Side-chain swaps in a minibinder against a bacterial STAS domain-containing protein

The target was a bacterial STAS domain-containing protein, with this sequence: MWESAMIEVHDKGDGVYIIKIVMKEVHTLDVPELKEKLQETIIDKGIKKMVVDLTDVKMITSSGIGIFLNINQSLKSQLRLAAANEEVKKVLDLTKVTSVIKLFKSVDEALTSF

The starting minibinder had this sequence: QTYYIEVPIKHDDILLALIEVDNKAYDFLKSRGLKKKLGKSSKKKFIDLVIKNGKKLDEKIDKGEDVSNYKFKIKLDVKDGKIDVDVELVKKSN

Folding the sequences together gives this model.
């Protein structure tokens, strides 16, 4: 089951979760499955506030970044991004996503921002 | 076989424009049964080219240019069961 290798789910209490994307690369072909998995997880866990941990993500397409805007809207702007490398940060900057979703250097900083 | 996909610029929102490029390429590959033939190196090349040409589009938007005169052109070159990709931001022919 390769879907268990897309994300790790970490409960921080009070509806606060860290979702680590364990995929090294998020390509356009992966987006429908990743989006569905994130949406199911939010519902199943009752996630209210989410930090997306991008530590393992080496690259991501614009359509992959689009997932985060969709999720952020559904979470009423309670989504944070953390630990993006330089390649991922280039896509986030180009797409202006960081004007809507806060990006932090670390997961701990993102958690503190709530 | 060589395929061309043209993606007109419908919005001066850079994220929406780049998502449309991604989606058009994906939909085309799916409709032709070619999704599995796109190898890792071609996926990476596609991402890099979308970013490179997206920066060109962003610069035009920032300058206040009328970007409706531009489109993305995606070239898919299918040879020996492999797909090579190219992406360019180009001016419309009329």
């Amino acid at each position: 089951m390769w879907e268990s290798a897309m994300i790790e789910v970490h409960d921080k209490g009070d509806g606060v979760y860290i979702i680590k994307i364990v995929m090294k690369e998020v390509h356009t072909l992966d987006v429908p499955e990743l989006k569905e998995k994130l949406q199911e997880t939010i519902i199943d866990k009752g996630i209210k506030k989410m930090v997306v941990d991008l530590t393992d993500v080496k690259m991501i397409t614009s359509s992959g970044i689009g997932i985060f805007l969709n999720i952020n809207q559904s979470l009423k702007s309670q989504l944070r991004l953390a630990a993006a490398n330089e390649e991922v940060k280039k896509v986030l900057d180009l797409t202006k996503v960081t004007s809507v979703i806060k990006l932090f250097k670390s997961v701990d900083e993102a958690l503190t921002s709530f | 076989q060589t395929y061309y996909i043209e993606v007109p610029i419908k919005h001066d929102d850079i994220l929406l424009a780049l998502i449309e490029v991604d989606n058009k390429a994906y939909d085309f590959l799916k409709s032709r049964g070619l999704k599995k033939k796109l190898g890792k190196s071609s996926k990476k090349k596609f991402i890099d080219l979308v970013i490179k040409n997206g920066k060109k589009l962003d610069e035009k938007i920032d300058k206040g240019e009328d970007v409706s005169n531009y489109k993305f052109k995606i070239k898919l070159d299918v040879k020996d069961g492999k797909i090579d990709v190219d992406v360019e931001l180009v001016k419309k022919s009329n």

All the structures and binding effects described here were computed, not measured.

We begin with I47→N, in the binder's second helix, where isoleucine lay against the target's M59 and T61. With this swap in place, predicted binding rose. Asparagine kept both neighbors, while the binder's I14 lost touch with the target's T95 and K96. The contacts did not explain the gain, though a small polar side chain may have suited this target loop better. N47 was carried forward.

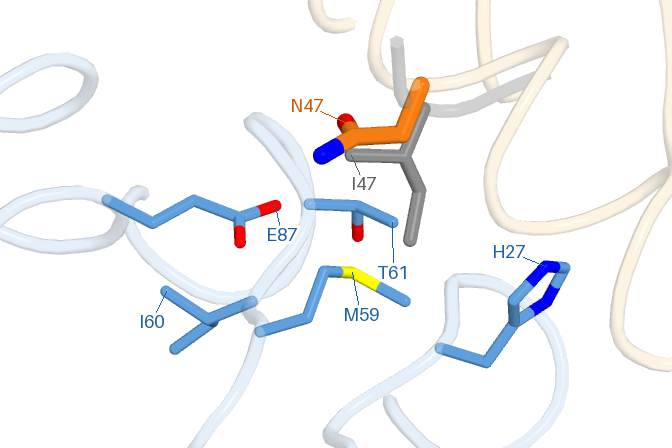
I47→N near the target's M59 and T61, with the old side chain in gray, the new one in orange and target residues in blue. Throughout, dashed lines are the polar contacts of just the one model drawn; the text goes by what most predictions agree on, which may be fewer bonds.

Farther along that helix came G54→W, at a glycine that only grazed the target's L94. Applied to the best design so far, the swap strongly disfavored predicted binding. The binder could not be placed reliably on the target. Glycine has no side chain, and there was probably no room for tryptophan's double ring.

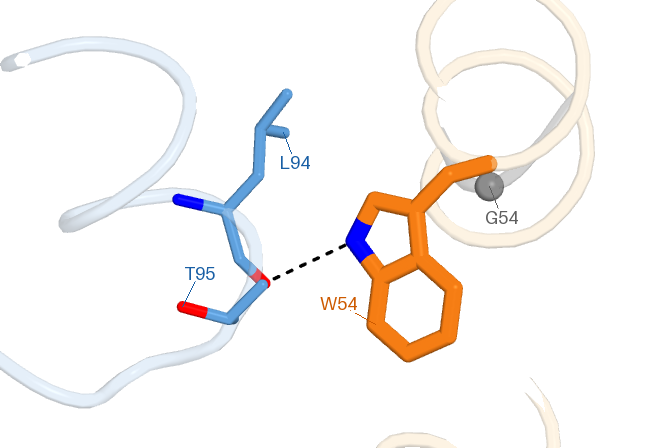
G54→W beside the target's L94 and T95.

In the binder's first helix, D22→Y replaced an aspartate that touched the target's T28 and S63 and hydrogen-bonded to the backbone of S62 and S63. This design fell far short of the best so far in predicted binding. No dependable bound structure emerged. A compact carboxylate is well suited to accepting hydrogen bonds from backbone amides, and a bulky ring presumably could not take over that job.

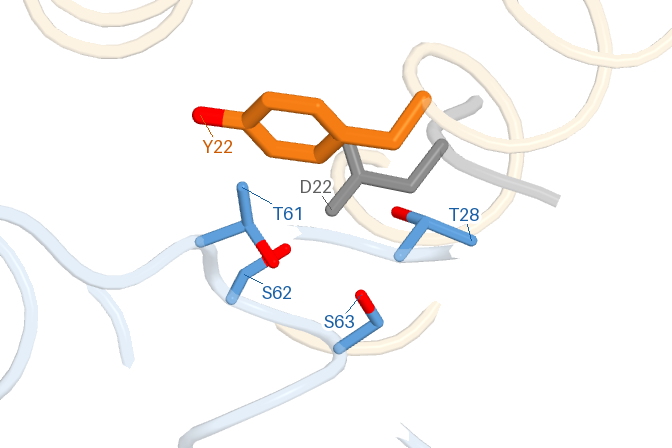
D22→Y with the target's T28, T61, S62 and S63.

Back on the second helix, K44→R changed a lysine that formed a salt bridge with the target's E87. The change was predicted to be neutral for binding. Arginine reached both E25 and E87 on the target, but exposed salt bridges compete with water, which may be why the extra one brought no clear benefit. Lysine stayed.

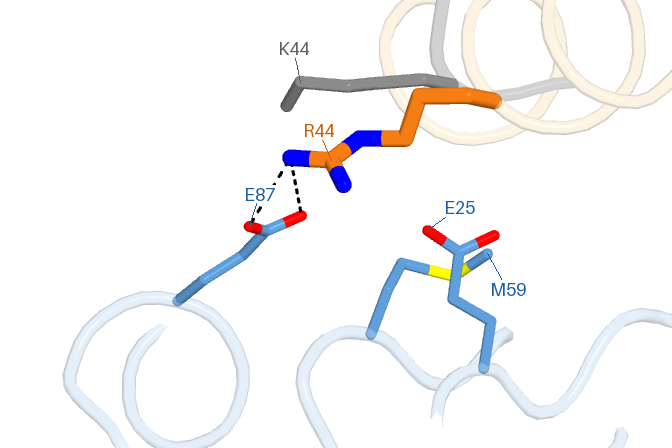
K44→R near the target's E25, M59 and E87.

The next design paired D22→L with K40→A. The aspartate bonded to the backbone of the target's S62 and S63, while the lysine, on the second helix, merely brushed the target's E25. With both swaps in place, the modelled binder did far worse than the best design so far, and its position on the target was uncertain. Leucine's side chain cannot hydrogen-bond, making it the likelier cause, although the two swaps were not separated.

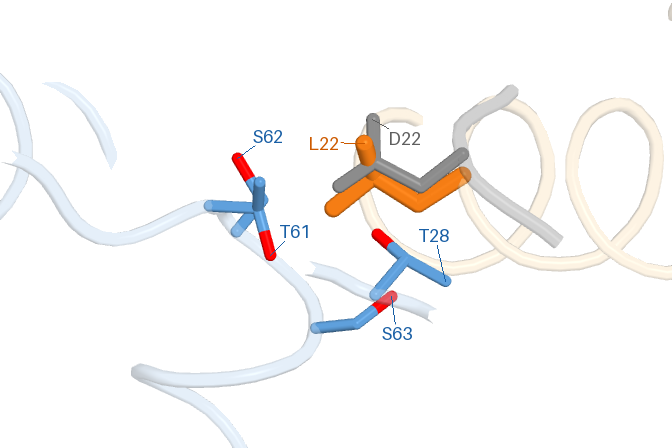
D22→L, laid onto the earlier design's pose, near the target's T28, S62 and S63.

Two aspartates of the second helix changed together in D48→R and D58→Q. D48 sat near a like charge, the target's E87, and D58 touched the target's L94 and formed a salt bridge with its K96. Applied to the best design so far, the pair disfavored predicted binding. R48 found no lasting partner, and Q58 hardly reached L94 or K96. The binder's I51 also lost L94, while its K44 gained a salt bridge to the target's E25. Losing the pairing with K96 may have outweighed any relief of repulsion.

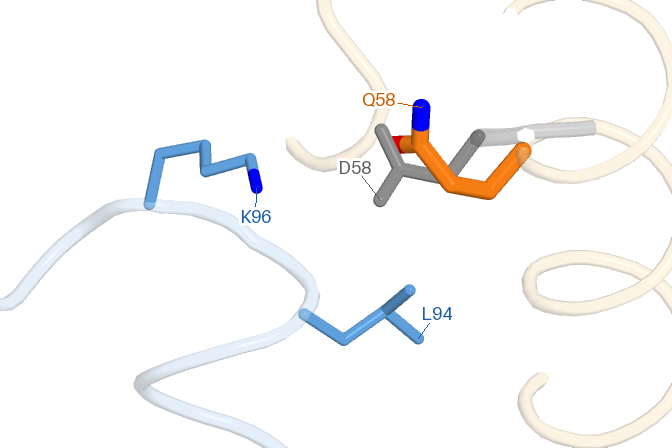
D58→Q beside the target's L94 and K96.

Then came K40→Y, at the binder lysine that skimmed the target's E25. The binder carrying it roughly matched the best design so far in predicted binding. Tyrosine did settle against E25, but a ring resting on a charged side chain probably offered little, and the swap was not kept.

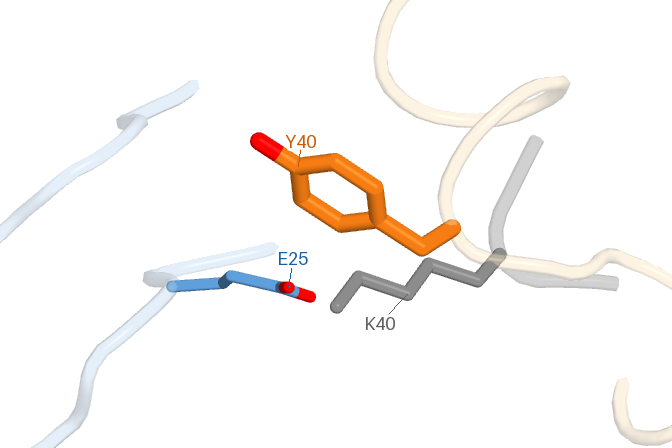
K40→Y next to the target's E25.

Another design combined N47→I with S68→D. The asparagine lay against the target's M59 and T61, and the serine, in a binder loop, had no regular contact with the target. The change hurt predicted binding badly. Isoleucine kept the same neighbors, and D68 made no lasting contact. Elsewhere, the binder's K44 picked up the target's M59, and its D58 stopped resting on L94. Undoing the earlier gain at position 47 likely contributed, but a cost from D68 could not be excluded.

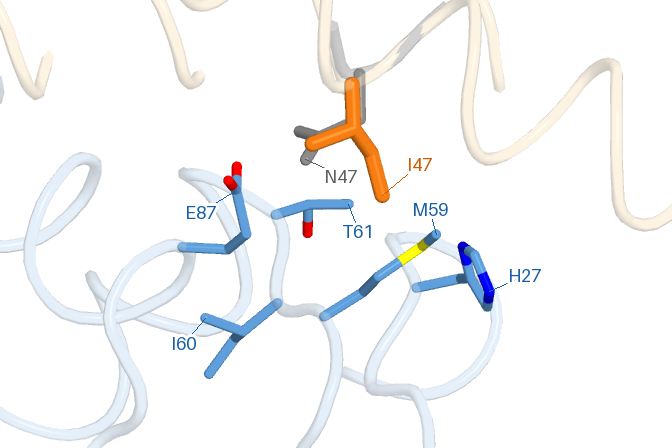
N47→I near the target's M59, I60 and T61.

Next were L16→K and K35→Y. The leucine, on the first helix, had no consistent target partner, and the lysine, in a binder loop, leaned on the target's L29. With these swaps in place, the binder was predicted to outperform the best design so far. Y35 still met L29, and K16 remained without a partner. The binder's I19 gained the target's S63, while its D22 lost T28. An aromatic ring may have covered L29 better, and lysine may have suited a position outside the interface, but neither was tested alone. Both were carried forward.

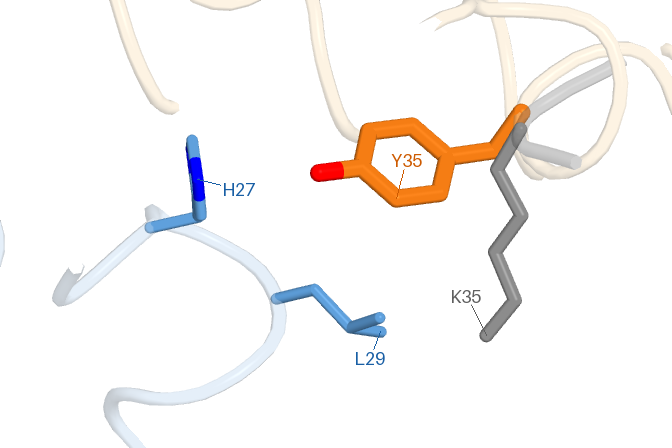
K35→Y with the target's H27 and L29.

On that background, D22→F replaced the aspartate that hydrogen-bonded to the target's S63 and to the backbone of S62 and S63. With phenylalanine there, computed binding fell sharply. The ring lay against the target's T28 and T61, and the hydrogen bonds were gone. The binder's N47 also lost T61, though its K44 gained a salt bridge to E87. As with tyrosine and leucine, bulk apparently could not substitute for those polar bonds.

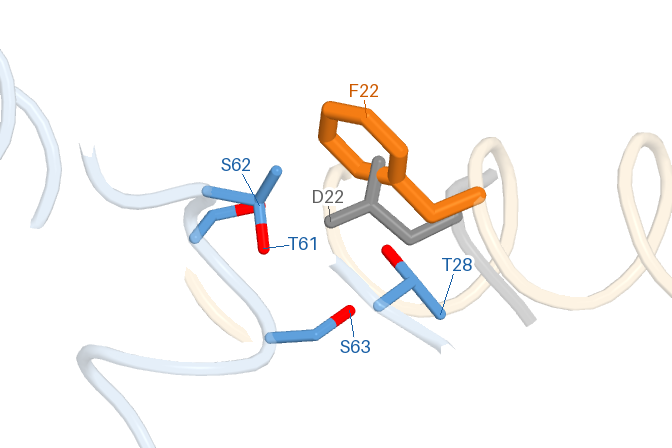
D22→F among the target's T28, T61, S62 and S63.

The following design joined N47→I to I51→R, a turn apart on the second helix. N47 touched the target's M59 and T61, and I51 nestled against its V91 and L94. Applied to the best design so far, the swaps disfavored predicted binding. I47 kept the same neighbors. R51 held on to V91 and added a hydrogen bond to the target's I60 backbone and a salt bridge to E87, but left L94. The binder's K55 lost L94 too, and its D22 lost a hydrogen bond to S63. The new polar contacts seemingly did not repay these losses and the return of isoleucine at 47.

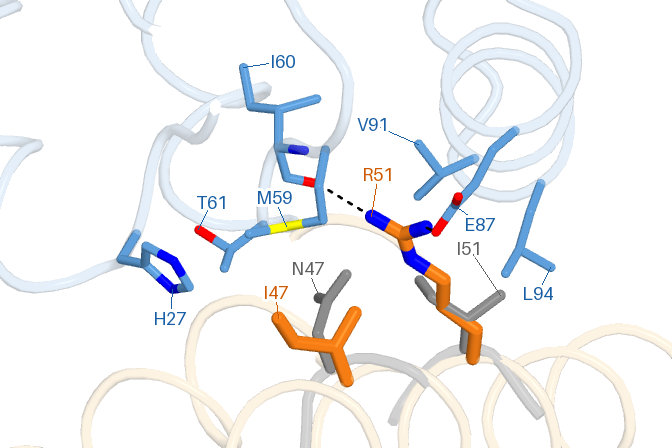
I51→R and N47→I with the target's M59, I60, T61, E87, V91 and L94.

On the first helix, L18→E changed a leucine in only light contact with the target's S62, L94 and T95. The binder carrying it trailed the best design so far by a wide margin in predicted binding. There was no trustworthy bound structure to inspect. Burying a charge beside L94 was plausibly costly, however slight the leucine's own contacts had looked.

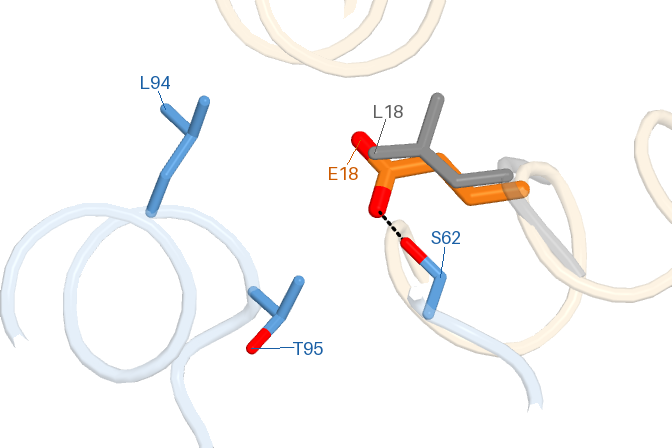
L18→E near the target's S62, L94 and T95.

A single swap, I51→M, altered the binder isoleucine that rested on the target's V91 and L94. The change hurt predicted binding. Methionine touched the same pair, while the binder's L18 gained L94 and its L15 lost the target's I65. These contacts gave no clear explanation, although the stiffer, branched isoleucine may have fitted more snugly.

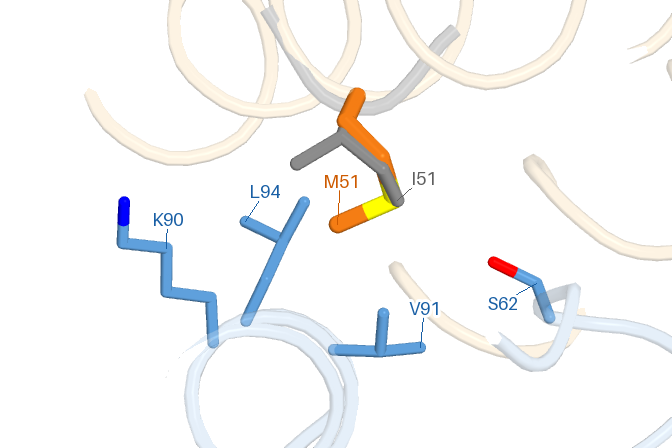
I51→M beside the target's K90, V91 and L94.

Next, I14→L came with Y35→F. The isoleucine, on the first helix, touched the target's L94 and T95, and the loop tyrosine touched its L29. With both in place, the binder was predicted to underperform the best design so far. L14 kept only L94, and F35 stayed on L29. The binder's D22 no longer pressed against S63, nor its I51 against L94. Small changes of shape may have loosened the wider fit, but the loss could not be assigned to either swap.

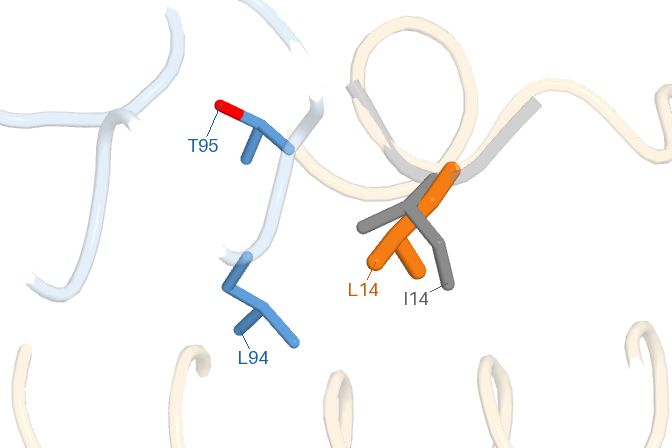
I14→L beside the target's L94 and T95.

One residue along, L15→Y replaced a leucine surrounded by the target's S62, I65, L69 and T95. With tyrosine in place, predicted binding dropped steeply. The ring kept L69 and T95 but lost S62 and I65, while the binder's L18 gained L94. This partly hydrophobic hollow seemed to fit a leucine better than a long, flat ring with a polar tip.

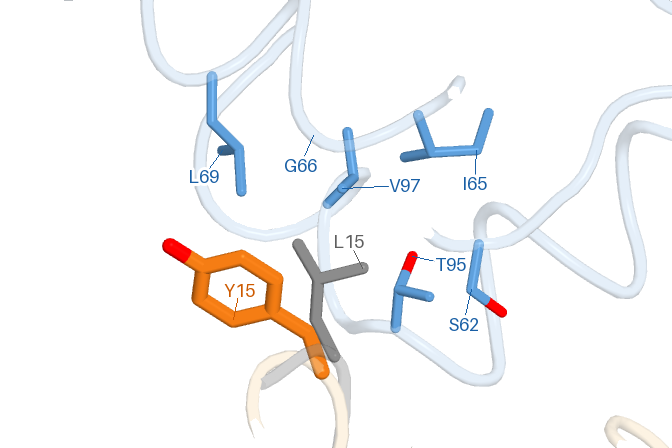
L15→Y among the target's S62, I65, L69 and T95.

Then I19→L was paired with Y35→A. The first-helix isoleucine lay on the target's S63, and the tyrosine on its L29. Applied to the best design so far, these swaps disfavored modelled binding. Both new residues kept those partners, but their surroundings shifted. The binder's D22 traded its bond to the backbone of S62 for one to the side chain, its L15 lost I65, and its L18 gained S62 and L94. Alanine probably covered less of L29, though the swap at 19 could also have been responsible.

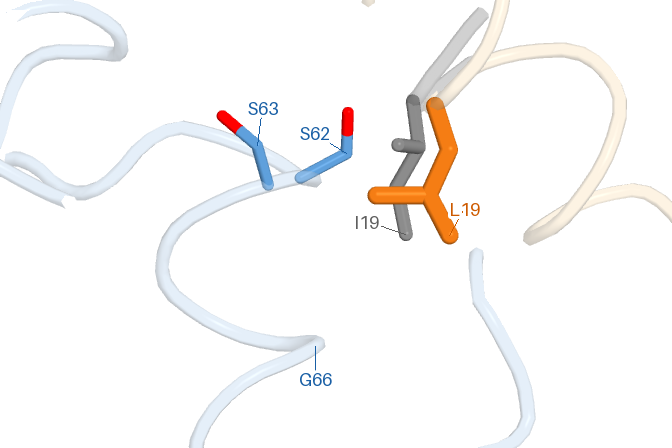
I19→L near the target's S62, S63 and G66.

On the second helix, K44→R returned alongside K55→E. By now K44 had no persistent target contact, and K55 rested on the target's L94. The binder carrying this pair outperformed the best design so far in predicted binding. R44 lay against the target's M59 and formed a salt bridge with E87, while E55 kept L94 and paired with the target's K90. Since arginine alone had been neutral, the charge reversal near K90 was a tempting explanation, but the background had changed and E55 was never tried alone. Both swaps were carried forward.

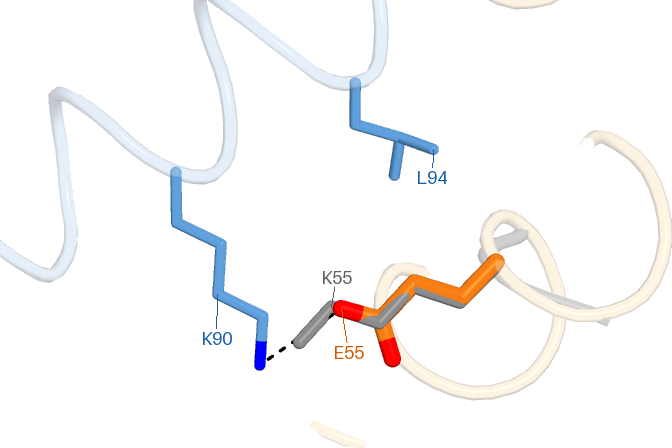
K55→E with the target's K90 and L94.

A turn farther on, D58→E lengthened the binder aspartate that touched the target's L94 and paired with its K96. The change was neutral for predicted binding. Glutamate preserved both interactions, although the binder's I51 lost L94. Charge seemed to matter more than length here, and aspartate stayed.

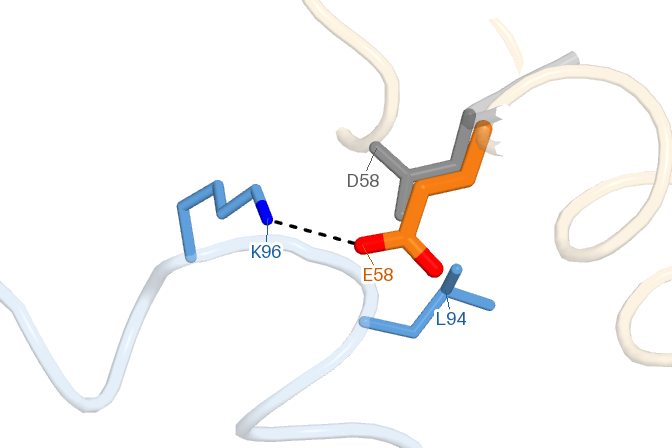
D58→E beside the target's L94 and K96.

On the first helix, I14→A was combined with D22→Y. The isoleucine touched the target's L94, and the aspartate held its hydrogen bonds at the target's S62 and S63. With these swaps in place, the binder was predicted to do far worse than the best design so far. No convincing complex was obtained. Tyrosine at 22 had already been damaging alone and was probably enough, leaving the effect of alanine unknown.

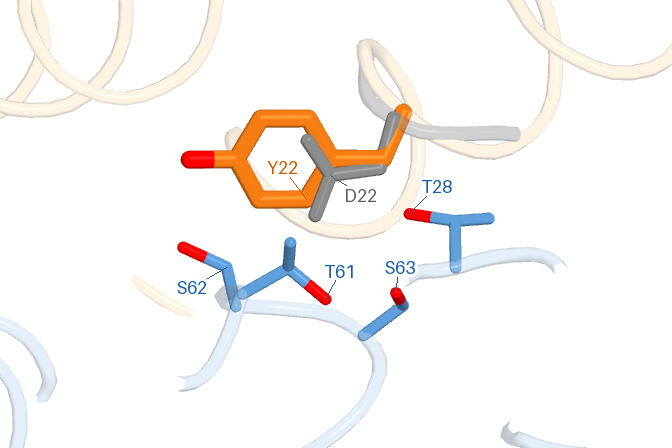
D22→Y, laid onto the earlier design's pose, near the target's T28, S62 and S63.

The best design overall carried L16→K, K35→Y, K44→R, I47→N and K55→E. Its predicted binding was far better than that of the start, and its interface was modelled with confidence.

Its sequence was: QTYYIEVPIKHDDILKALIEVDNKAYDFLKSRGLYKKLGKSSKRKFNDLVIKNGEKLDEKIDKGEDVSNYKFKIKLDVKDGKIDVDVELVKKSN

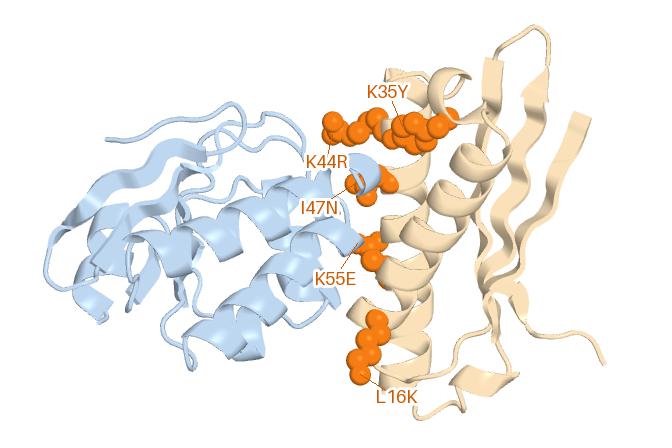
The whole final complex, with the target in pale blue, the binder in pale orange and the side chains that differ from the start as orange spheres.

So what did this target want from a binder? On the binder's first helix, the predictions favored aspartate at 22, hydrogen-bonded to the backbone of the target's S62 and S63. They also favored aliphatic side chains along that face, notably leucine at 15 against the target's I65, L69 and T95, and leucine rather than an acid at 18. The best design kept isoleucines at 14 and 19 and set tyrosines at 26 and 35 against the target's L29, though none of these was tested in isolation.

On the second helix, the predictions favored asparagine at 47 beside the target's M59 and T61, isoleucine at 51 against its V91 and L94, and glycine over a large ring at 54. Around these, the favored design matched charges, with R44 facing the target's E87, E55 facing its K90, and an acid at 58 facing its K96.

The predictions argued against hydrophobic or aromatic replacements at binder position 22, large rings at 15 or 54, and a negative charge at 18. Even methionine at 51 carried a cost, and an extra contact with the target's E25 brought no clear predicted gain.